# Designing a minibinder against an archaeal SprT-like protein

The target is a SprT-like domain-containing protein from a Euryarchaeota archaeon.

Target sequence: METNNFEILNKSISKVLKVMATIEFFTENDIEELKGLKVGFLRKNSVYRHGVTRFLPTNKWNSSKANPSCVRVVDIHPVLLKNEWEIYREIIIYHEFIHCLGYIRHDKIFYSIEAMWPTISQKKLLGQKFMNYLKLKNSKWKWKCPKCNIYVLRQKKSSGRYICRKCNFKLVDEFLR

Starting binder: LIEELKSRGFEVEEDEDSDNIVLVNYDKQIEVIIDEDGDLEIVFFDDDGDAISILDMTAEEIISILDN

Predicted starting complex, target first:
Amino acid sequence: METNNFEILNKSISKVLKVMATIEFFTENDIEELKGLKVGFLRKNSVYRHGVTRFLPTNKWNSSKANPSCVRVVDIHPVLLKNEWEIYREIIIYHEFIHCLGYIRHDKIFYSIEAMWPTISQKKLLGQKFMNYLKLKNSKWKWKCPKCNIYVLRQKKSSGRYICRKCNFKLVDEFLR
Amino acid sequence: LIEELKSRGFEVEEDEDSDNIVLVNYDKQIEVIIDEDGDLEIVFFDDDGDAISILDMTAEEIISILDN
């Protein structure tokens, strides 16, 4: 099972790099540098992070601009390895690789590069579905307003520390599992 | 640093896969990770599941970021 997870990850990385090589924006050197990246997995109970590029501190960089040698590791969510998430997994890997090439901020330039990915139009829907799946899977508590019934899903109970901004009622903890 | 982060709205999250201390502020979309050696990582995330991080921060650097 653990060996199979790395096989799926490496196969996905190889496919992403193959597709990137067909996109004129990326050079052969870009692809070669990305092949050298260390990869791994996020914590299983992550909900709001699906992929993370973890940079070395800037004083350890070999240049003033971020590049793959400045990256300690790219971690993706282990749930993404399930077959049903293949399209989203590839989008997330591609997204992180853009960061590795030095495009740190989610600005116009970043999104124009991201938009070159063949299935990018599915990112928003699949990302929302994935986040909702993780929320349902990993949350133990619902913090619910007793008046308007709005709620948020959380790992820990609120213990009366939060109020509904609209109703001014303390949020009530509701155990889910 | 932990108490300072809590006073700024961070909540401790359990990390089942490590002995790290994880503090998250969902309103600011920032996570601070303290590993077992006391080394600090700051993570910036968004609503779309995207994140980047910087390793080996100092407490002063993290507080400076939070104050801006």
């Amino acid at each position: 099972m653990e060996t199979n997870n790395f096989e799926i990850l490496n196969k996905s990385i190889s496919k992403v790099l193959k597709v990137m090589a067909t996109i004129e924006f990326f050079t052969e050197n870009d692809i070669e540098e990305l092949k050298g990246l260390k990869v791994g997995f996020l914590r299983k109970n992550s909900v709001y992070r699906h992929g993370v590029t973890r940079f070395l501190p800037t004083n350890k960089w070999n240049s003033s601009k971020a590049n793959p040698s400045c990256v300690r590791v790219v971690d993706i969510h282990p749930v993404l390895l399930k077959n049903e998430w293949e399209i989203y997994r590839e989008i997330i890997i591609y997204h992180e690789f853009i960061h590795c090439l030095g495009y740190i901020r989610h600005d116009k330039i970043f999104y124009s590069i991201e938009a070159m990915w063949p299935t990018i139009s599915q990112k928003k829907l699949l990302g929302q579905k994935f986040m909702n799946y993780l929320k349902l899977k990993n949350s133990k508590w619902k913090w619910k307003c007793p008046k308007c019934n709005i709620y948020v899903l959380r790992q820990k109970k609120s213990s009366g520390r939060y109020i509904c901004r609209k109703c001014n009622f303390k949020l009530v903890d509701e155990f889910l599992r | 640093l932990i108490e300072e982060l809590k006073s700024r709205g961070f909540e401790v999250e359990e990390d089942e896969d490590s002995d790290n201390i994880v503090l998250v502020n969902y309103d600011k979309q920032i996570e601070v990770i303290i590993d077992e050696d006391g080394d600090l990582e700051i993570v910036f995330f968004d609503d779309d599941g995207d994140a980047i991080s910087i390793l080996d921060m100092t407490a002063e650097e993290i507080i400076s970021i939070l104050d801006n």

All structures and outcomes here are computed predictions, and none has been tested experimentally.

## The binder's fourth strand

Round 1 makes S53G in the binder's fourth strand. The starting design cannot be placed reliably on the target, so the serine has no contacts to describe. Predicted affinity rises, and this becomes the working design. G53 forms backbone hydrogen bonds with target T53 and F55, as paired strands do. Removing the side chain probably lets the two backbones approach.

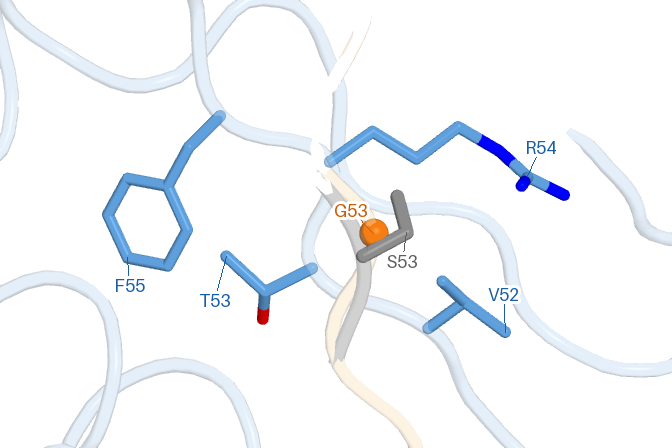
S53G beside target V52, T53, R54 and F55, with the old side chain gray, the new one orange and target residues blue. In every panel, a dashed line is a polar contact in that particular model; only those that persist from model to model count as bonds in the text.

Round 2 tries L55V, where the leucine pairs its backbone with target F55 and lies against target R72. Predicted affinity rises sharply, and the valine is kept. It preserves both contacts and adds target L56, while binder I54 reaches target P57 and binder D56 forms a salt bridge with target R72. Hydrogen bonds farther back, to target G51 and H106, are lost. Valine's branched side chain favors strand geometry, which may settle this end of the pairing.

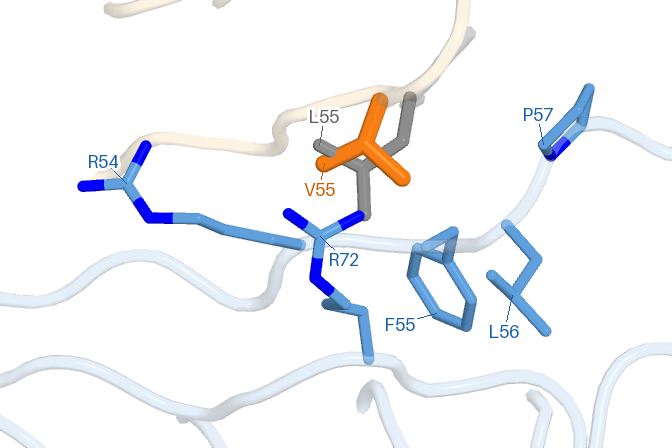
L55V with target F55, L56, P57 and R72.

## The loops and the sheet

Round 3 combines E14F/Y26L/E31K. Binder E14 makes a backbone hydrogen bond to target N45, Y26 rests on target Y48 and R154, and E31 forms salt bridges with target R43 and R49. Predicted affinity falls steeply, leaving no reliable pose. A lysine facing arginines is an obvious suspect, but the other mutations could contribute.

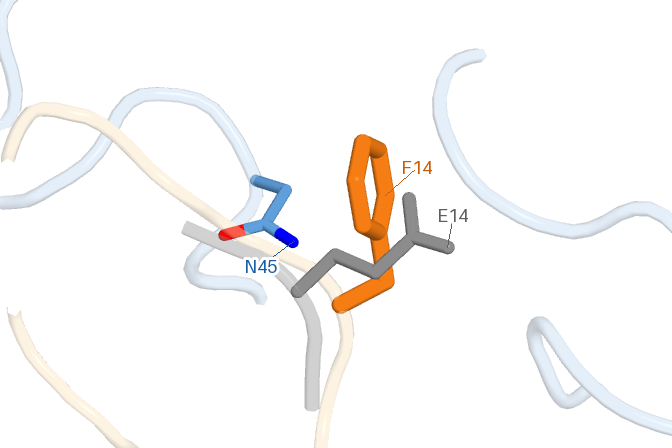
E14F near target N45, with the variant laid onto the earlier design's pose.

Round 4 tests V55P, replacing the valine that bonds to target F55 and contacts L56 and R72. The result is a large fall in predicted affinity, with no dependable placement. Proline lacks an amide hydrogen and bends the backbone, so it probably breaks the pairing that leucine and valine both support.

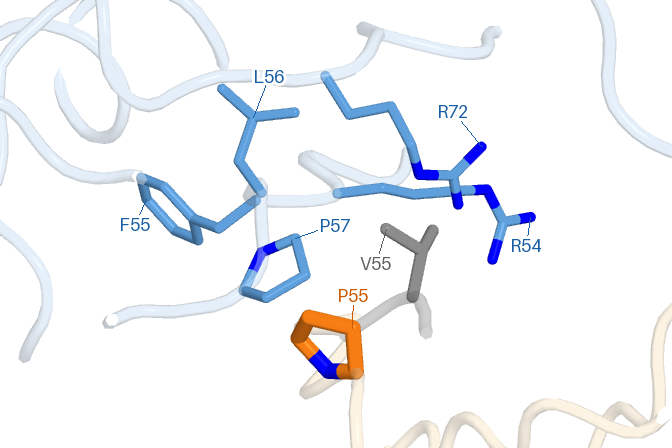
V55P with target F55, L56, P57 and R72.

Round 5 brings V12E/E41W/M57Q. Binder V12 has a backbone hydrogen bond to target K156, E41 forms a salt bridge with target R54, and M57 has no consistent partner. Predicted affinity rises, and all three carry forward. W41 lies against target R54, as binder V55 now does too. Q57 grazes target P57, and E12 makes no lasting contact. Tryptophan may make up for the salt bridge by stacking on the arginine, but no mutation can be credited individually.

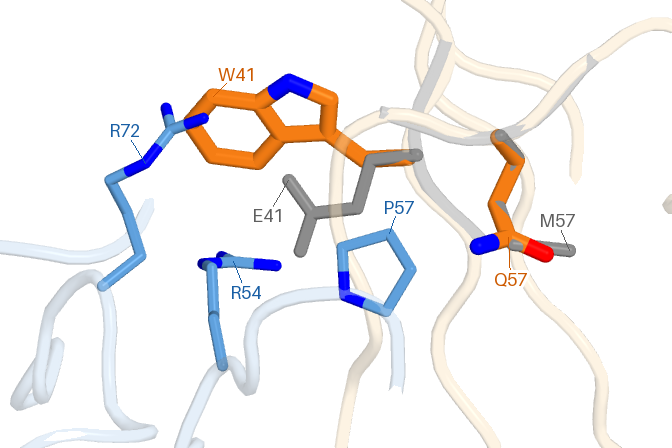
E41W and M57Q with target R54, P57 and R72.

In round 6 the mutations are E11D/D15Y/A51L. Binder E11 brushes target Y162, D15 sits against target R43, and A51 against target R49. Down goes predicted affinity, by a wide margin, and the pose becomes uncertain. Leucine may crowd the paired strands, or tyrosine may fit poorly beside R43.

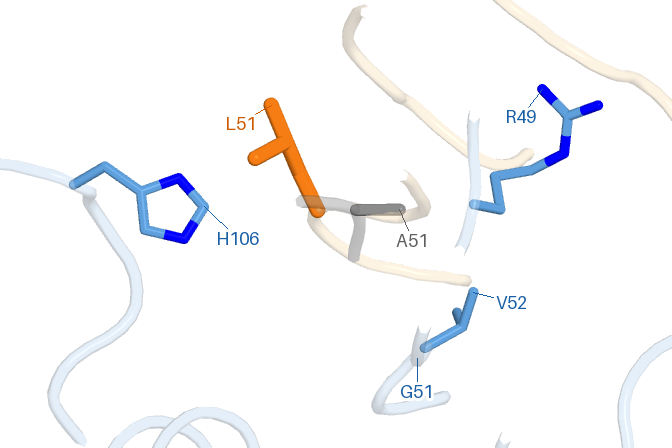
A51L near target R49, G51, V52 and H106, with the variant laid onto the earlier design's pose.

Round 7 makes E11V/V22E/G53E. Besides E11's light touch on target Y162, this involves V22, which rests on target R43, and G53, which pairs with target T53 and F55. Predicted affinity falls heavily, and the binder cannot be placed reliably. Crowding at binder position 53 would fit round 1, though a charge at 22 might also disturb the sheet.

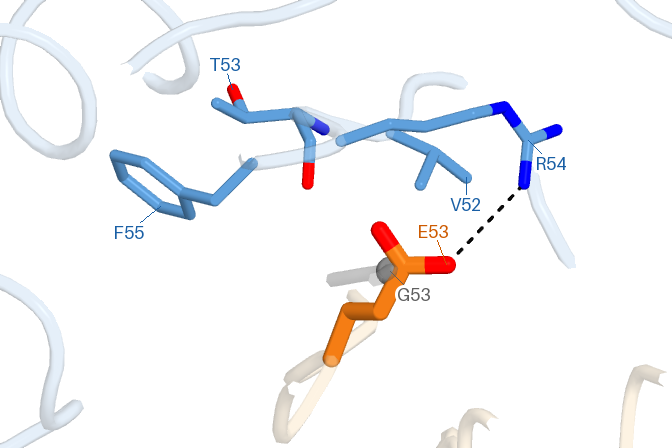
G53E with target V52, T53, R54 and F55.

Round 8 tests E16L, at a loop glutamate with no regular target partner. Predicted affinity falls. The leucine finds no partner either, so contacts do not explain the loss.

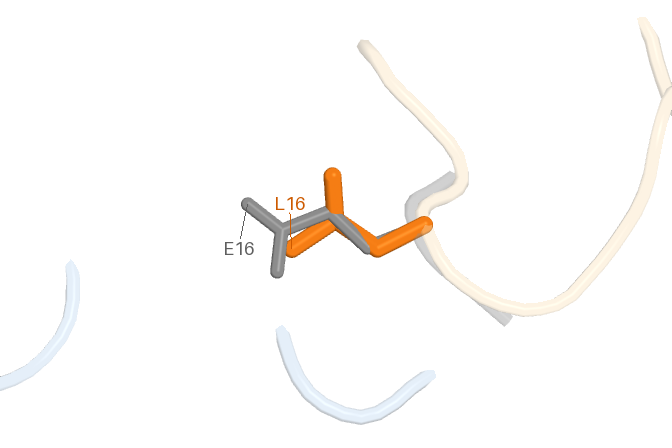
E16L, with no target residue close enough to be drawn.

Round 9 is E11D/G49A/D56A. Binder E11 still skims target Y162, G49 pairs its backbone with target H50, and D56 contacts target P57 and forms salt bridges with K60 and R72. A large fall in predicted affinity follows, without a trustworthy pose. Losing those salt bridges is a plausible cause, although it is not tested separately.

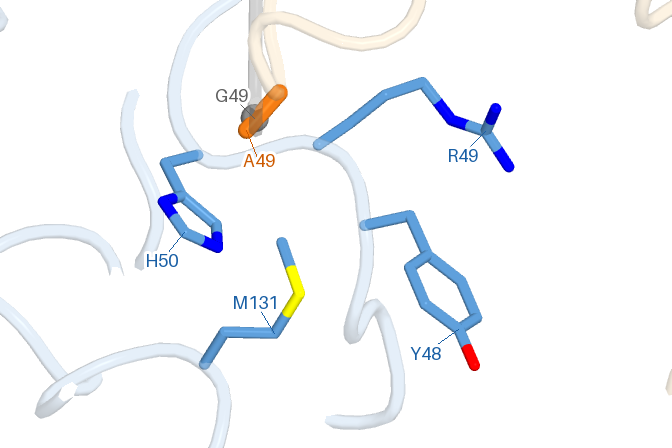
G49A with target Y48, R49, H50 and M131.

Round 10 makes V22L, enlarging the side chain against target R43. Predicted affinity falls markedly. Leucine still touches R43, but binder E31 no longer lies against target R49. The extra bulk may displace neighboring side chains, though this small change in contacts hardly accounts for so large a loss.

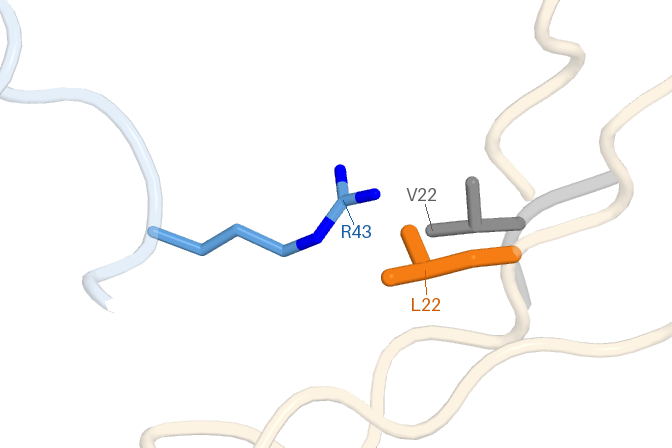
V22L beside target R43.

## The first loop and the strand ends

Round 11 combines E11I/E16L/W41E. Binder E11 only just reaches target Y162, E16 has no partner, and W41 lies on target R54. Predicted affinity rises, making this the working design. I11 nestles against target W143, K156 and Y162, L16 meets target K44 and N45, and E41 restores the salt bridge with R54. Binder G9 and F10 gain backbone hydrogen bonds to target Y162 and R161, and E14 gains a salt bridge with K156. Meanwhile binder E13 loses its salt bridge with target R43, and binder V43 leaves target R49 and V52.

Isoleucine suits aromatic rings and a lysine's hydrocarbon stem, so it may anchor the loop, but its effect is not isolated. E16L was unfavorable alone, so it either depends on its companions or is carried along by them.

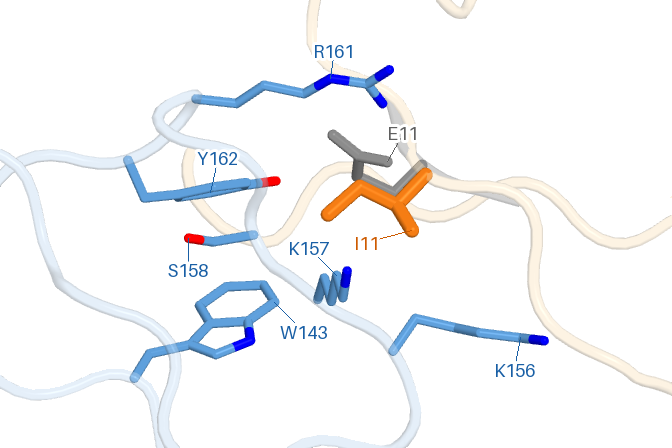
E11I with target W143, K156, R161 and Y162.

Round 12 tries N25L/D27W/G49S. Binder N25 grazes target Y162, D27 contacts Y162 and forms a salt bridge with target R165, and G49 pairs with target H50. Predicted affinity falls a long way. S49 keeps the pairing and binder D48 gains contacts around target H106, but L25 and W27 hold no partners. Binder residues 9 to 11 also lose their hydrogen bonds and the contact with target W143, suggesting that the trouble lies around Y162.

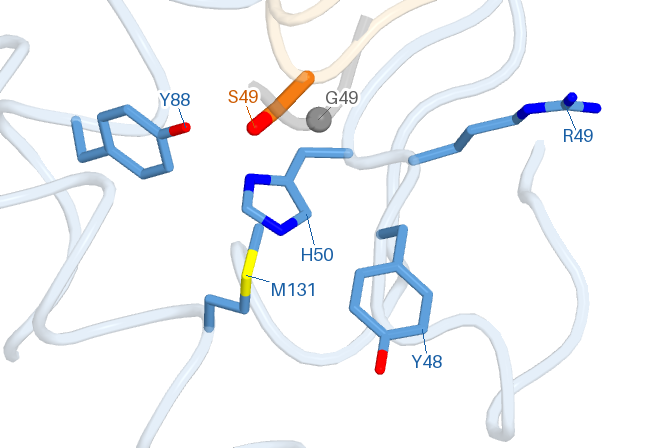
G49S with target Y48, R49, H50 and Y88.

Round 13 makes G9V/L16S/I52F. Binder G9 has its backbone bond to target Y162, L16 touches target K44 and N45, and I52 fits against target F55, H99 and I104. There is a steep fall in predicted affinity. V9 keeps its bond and adds packing, but S16 disengages, F52 merely brushes target V52 and T53, and binder I54 leaves target P57. The ring may not fit the isoleucine's hydrophobic site, though losing L16 could matter too.

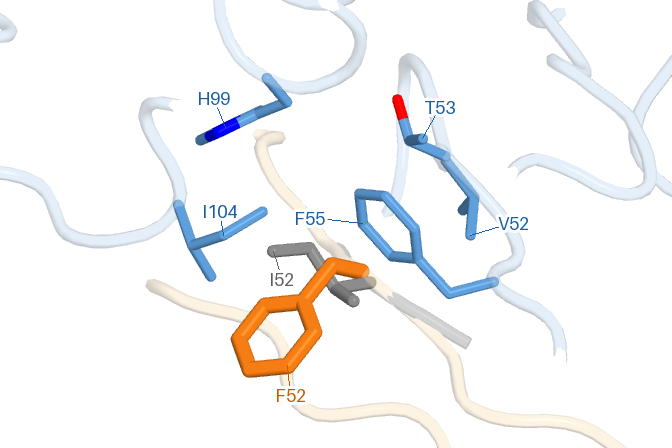
I52F with target V52, T53, F55, H99 and I104.

Round 14 introduces E12D/E14K/F45W. Binder E12 lightly touches target K156, E14 forms a salt bridge with it and a backbone bond to target N45, and F45 rests on target Y48 and R49. Predicted affinity falls substantially. W45 keeps its partners and K14 its backbone bond, but D12 loses contact, the salt bridge goes, and binder residues 9 to 11 loosen again. Reversing the charge beside K156 plausibly pushes the loop away.

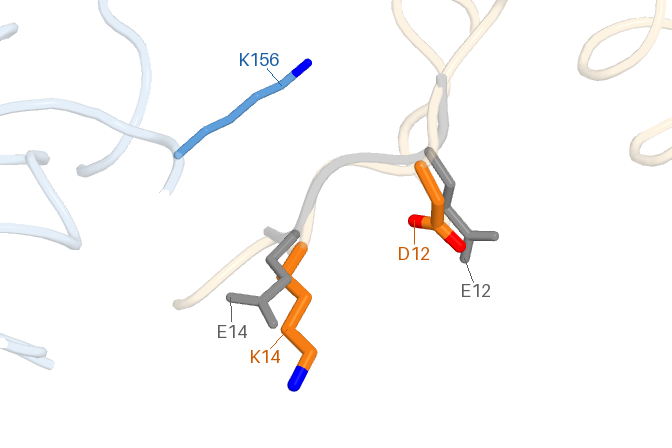
E14K and E12D near target K156.

Round 15 is D17L/V22T/A51R. Binder D17 hydrogen bonds to the backbone of target K44, V22 touches target R43, and A51 contacts target R49 and V52 while pairing with G51. Predicted affinity falls far, and no reliable pose remains. Arginine would bring bulk and positive charge beside R49, while leucine cannot replace the aspartate's hydrogen bond. Either could contribute.

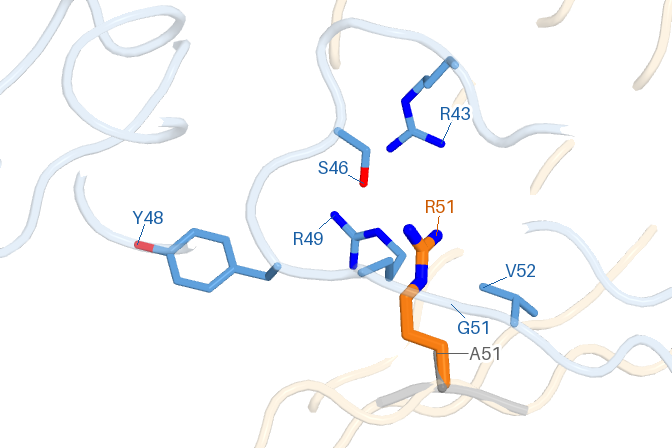
A51R near target R43, R49, G51 and V52, with the variant laid onto the earlier design's pose.

Round 16 makes I11V/N25S/G53A. Binder I11 sits against target W143, K156 and Y162, N25 skims Y162, and G53 pairs with target T53 and F55. The fall in predicted affinity is large. A53 keeps the pairing and touches target R54, so a methyl group can fit there. V11 and S25 have no lasting contacts, and the loop loses its bonds to target R161, Y162 and K156. Valine may be too short to anchor it.

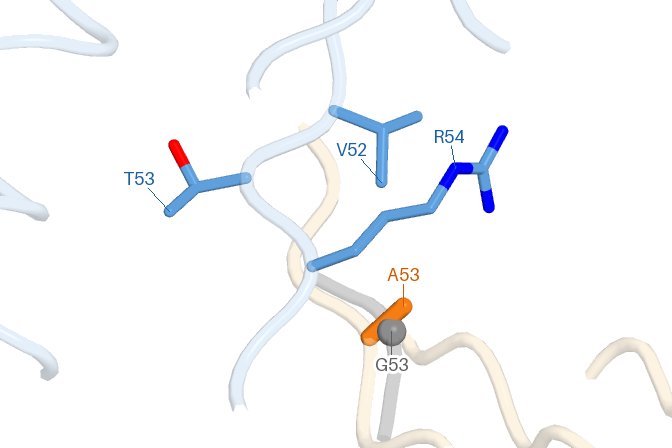
G53A with target V52, T53 and R54.

## What this target wants

The best design comes from round 11. It carries E11I/V12E/E16L/S53G/L55V/M57Q, and its predicted affinity is far above the start's, with a confidently modelled interface.

Final binder: LIEELKSRGFIEEEDLDSDNIVLVNYDKQIEVIIDEDGDLEIVFFDDDGDAIGIVDQTAEEIISILDN

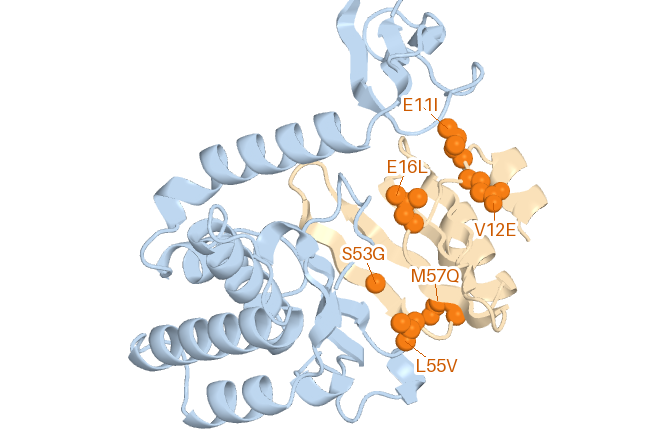
The final complex, with the target pale blue, the binder pale orange and side chains that differ from the start as orange spheres.

The predictions favor a strand, binder residues 49 to 55, paired with target H50 through F55. The clearest evidence, from single mutations, supports glycine over serine at binder position 53, valine over leucine or proline at 55, and valine over leucine at 22.

Other preferences are inferred from contacts and combined mutations. The models favor small residues at binder positions 49 and 51, and isoleucine at 52 against target F55, H99 and I104. Binder D50 hydrogen bonds to target H95, H99 and H106, although it lies near the like-charged E96 and was never varied. A second patch, around target W143 and Y162, takes binder I11 and Y26, supported by backbone bonds from residues 9 and 10.

Around these patches, the predictions favor acids facing the target's basic residues: binder E14 with K156, D27 with R165, E31 with R43 and R49, E41 with R54, and D56 with K60. They argue against reversing those charges, adding bulk or proline to the paired strand, and shortening the hydrophobic side chain at binder position 11.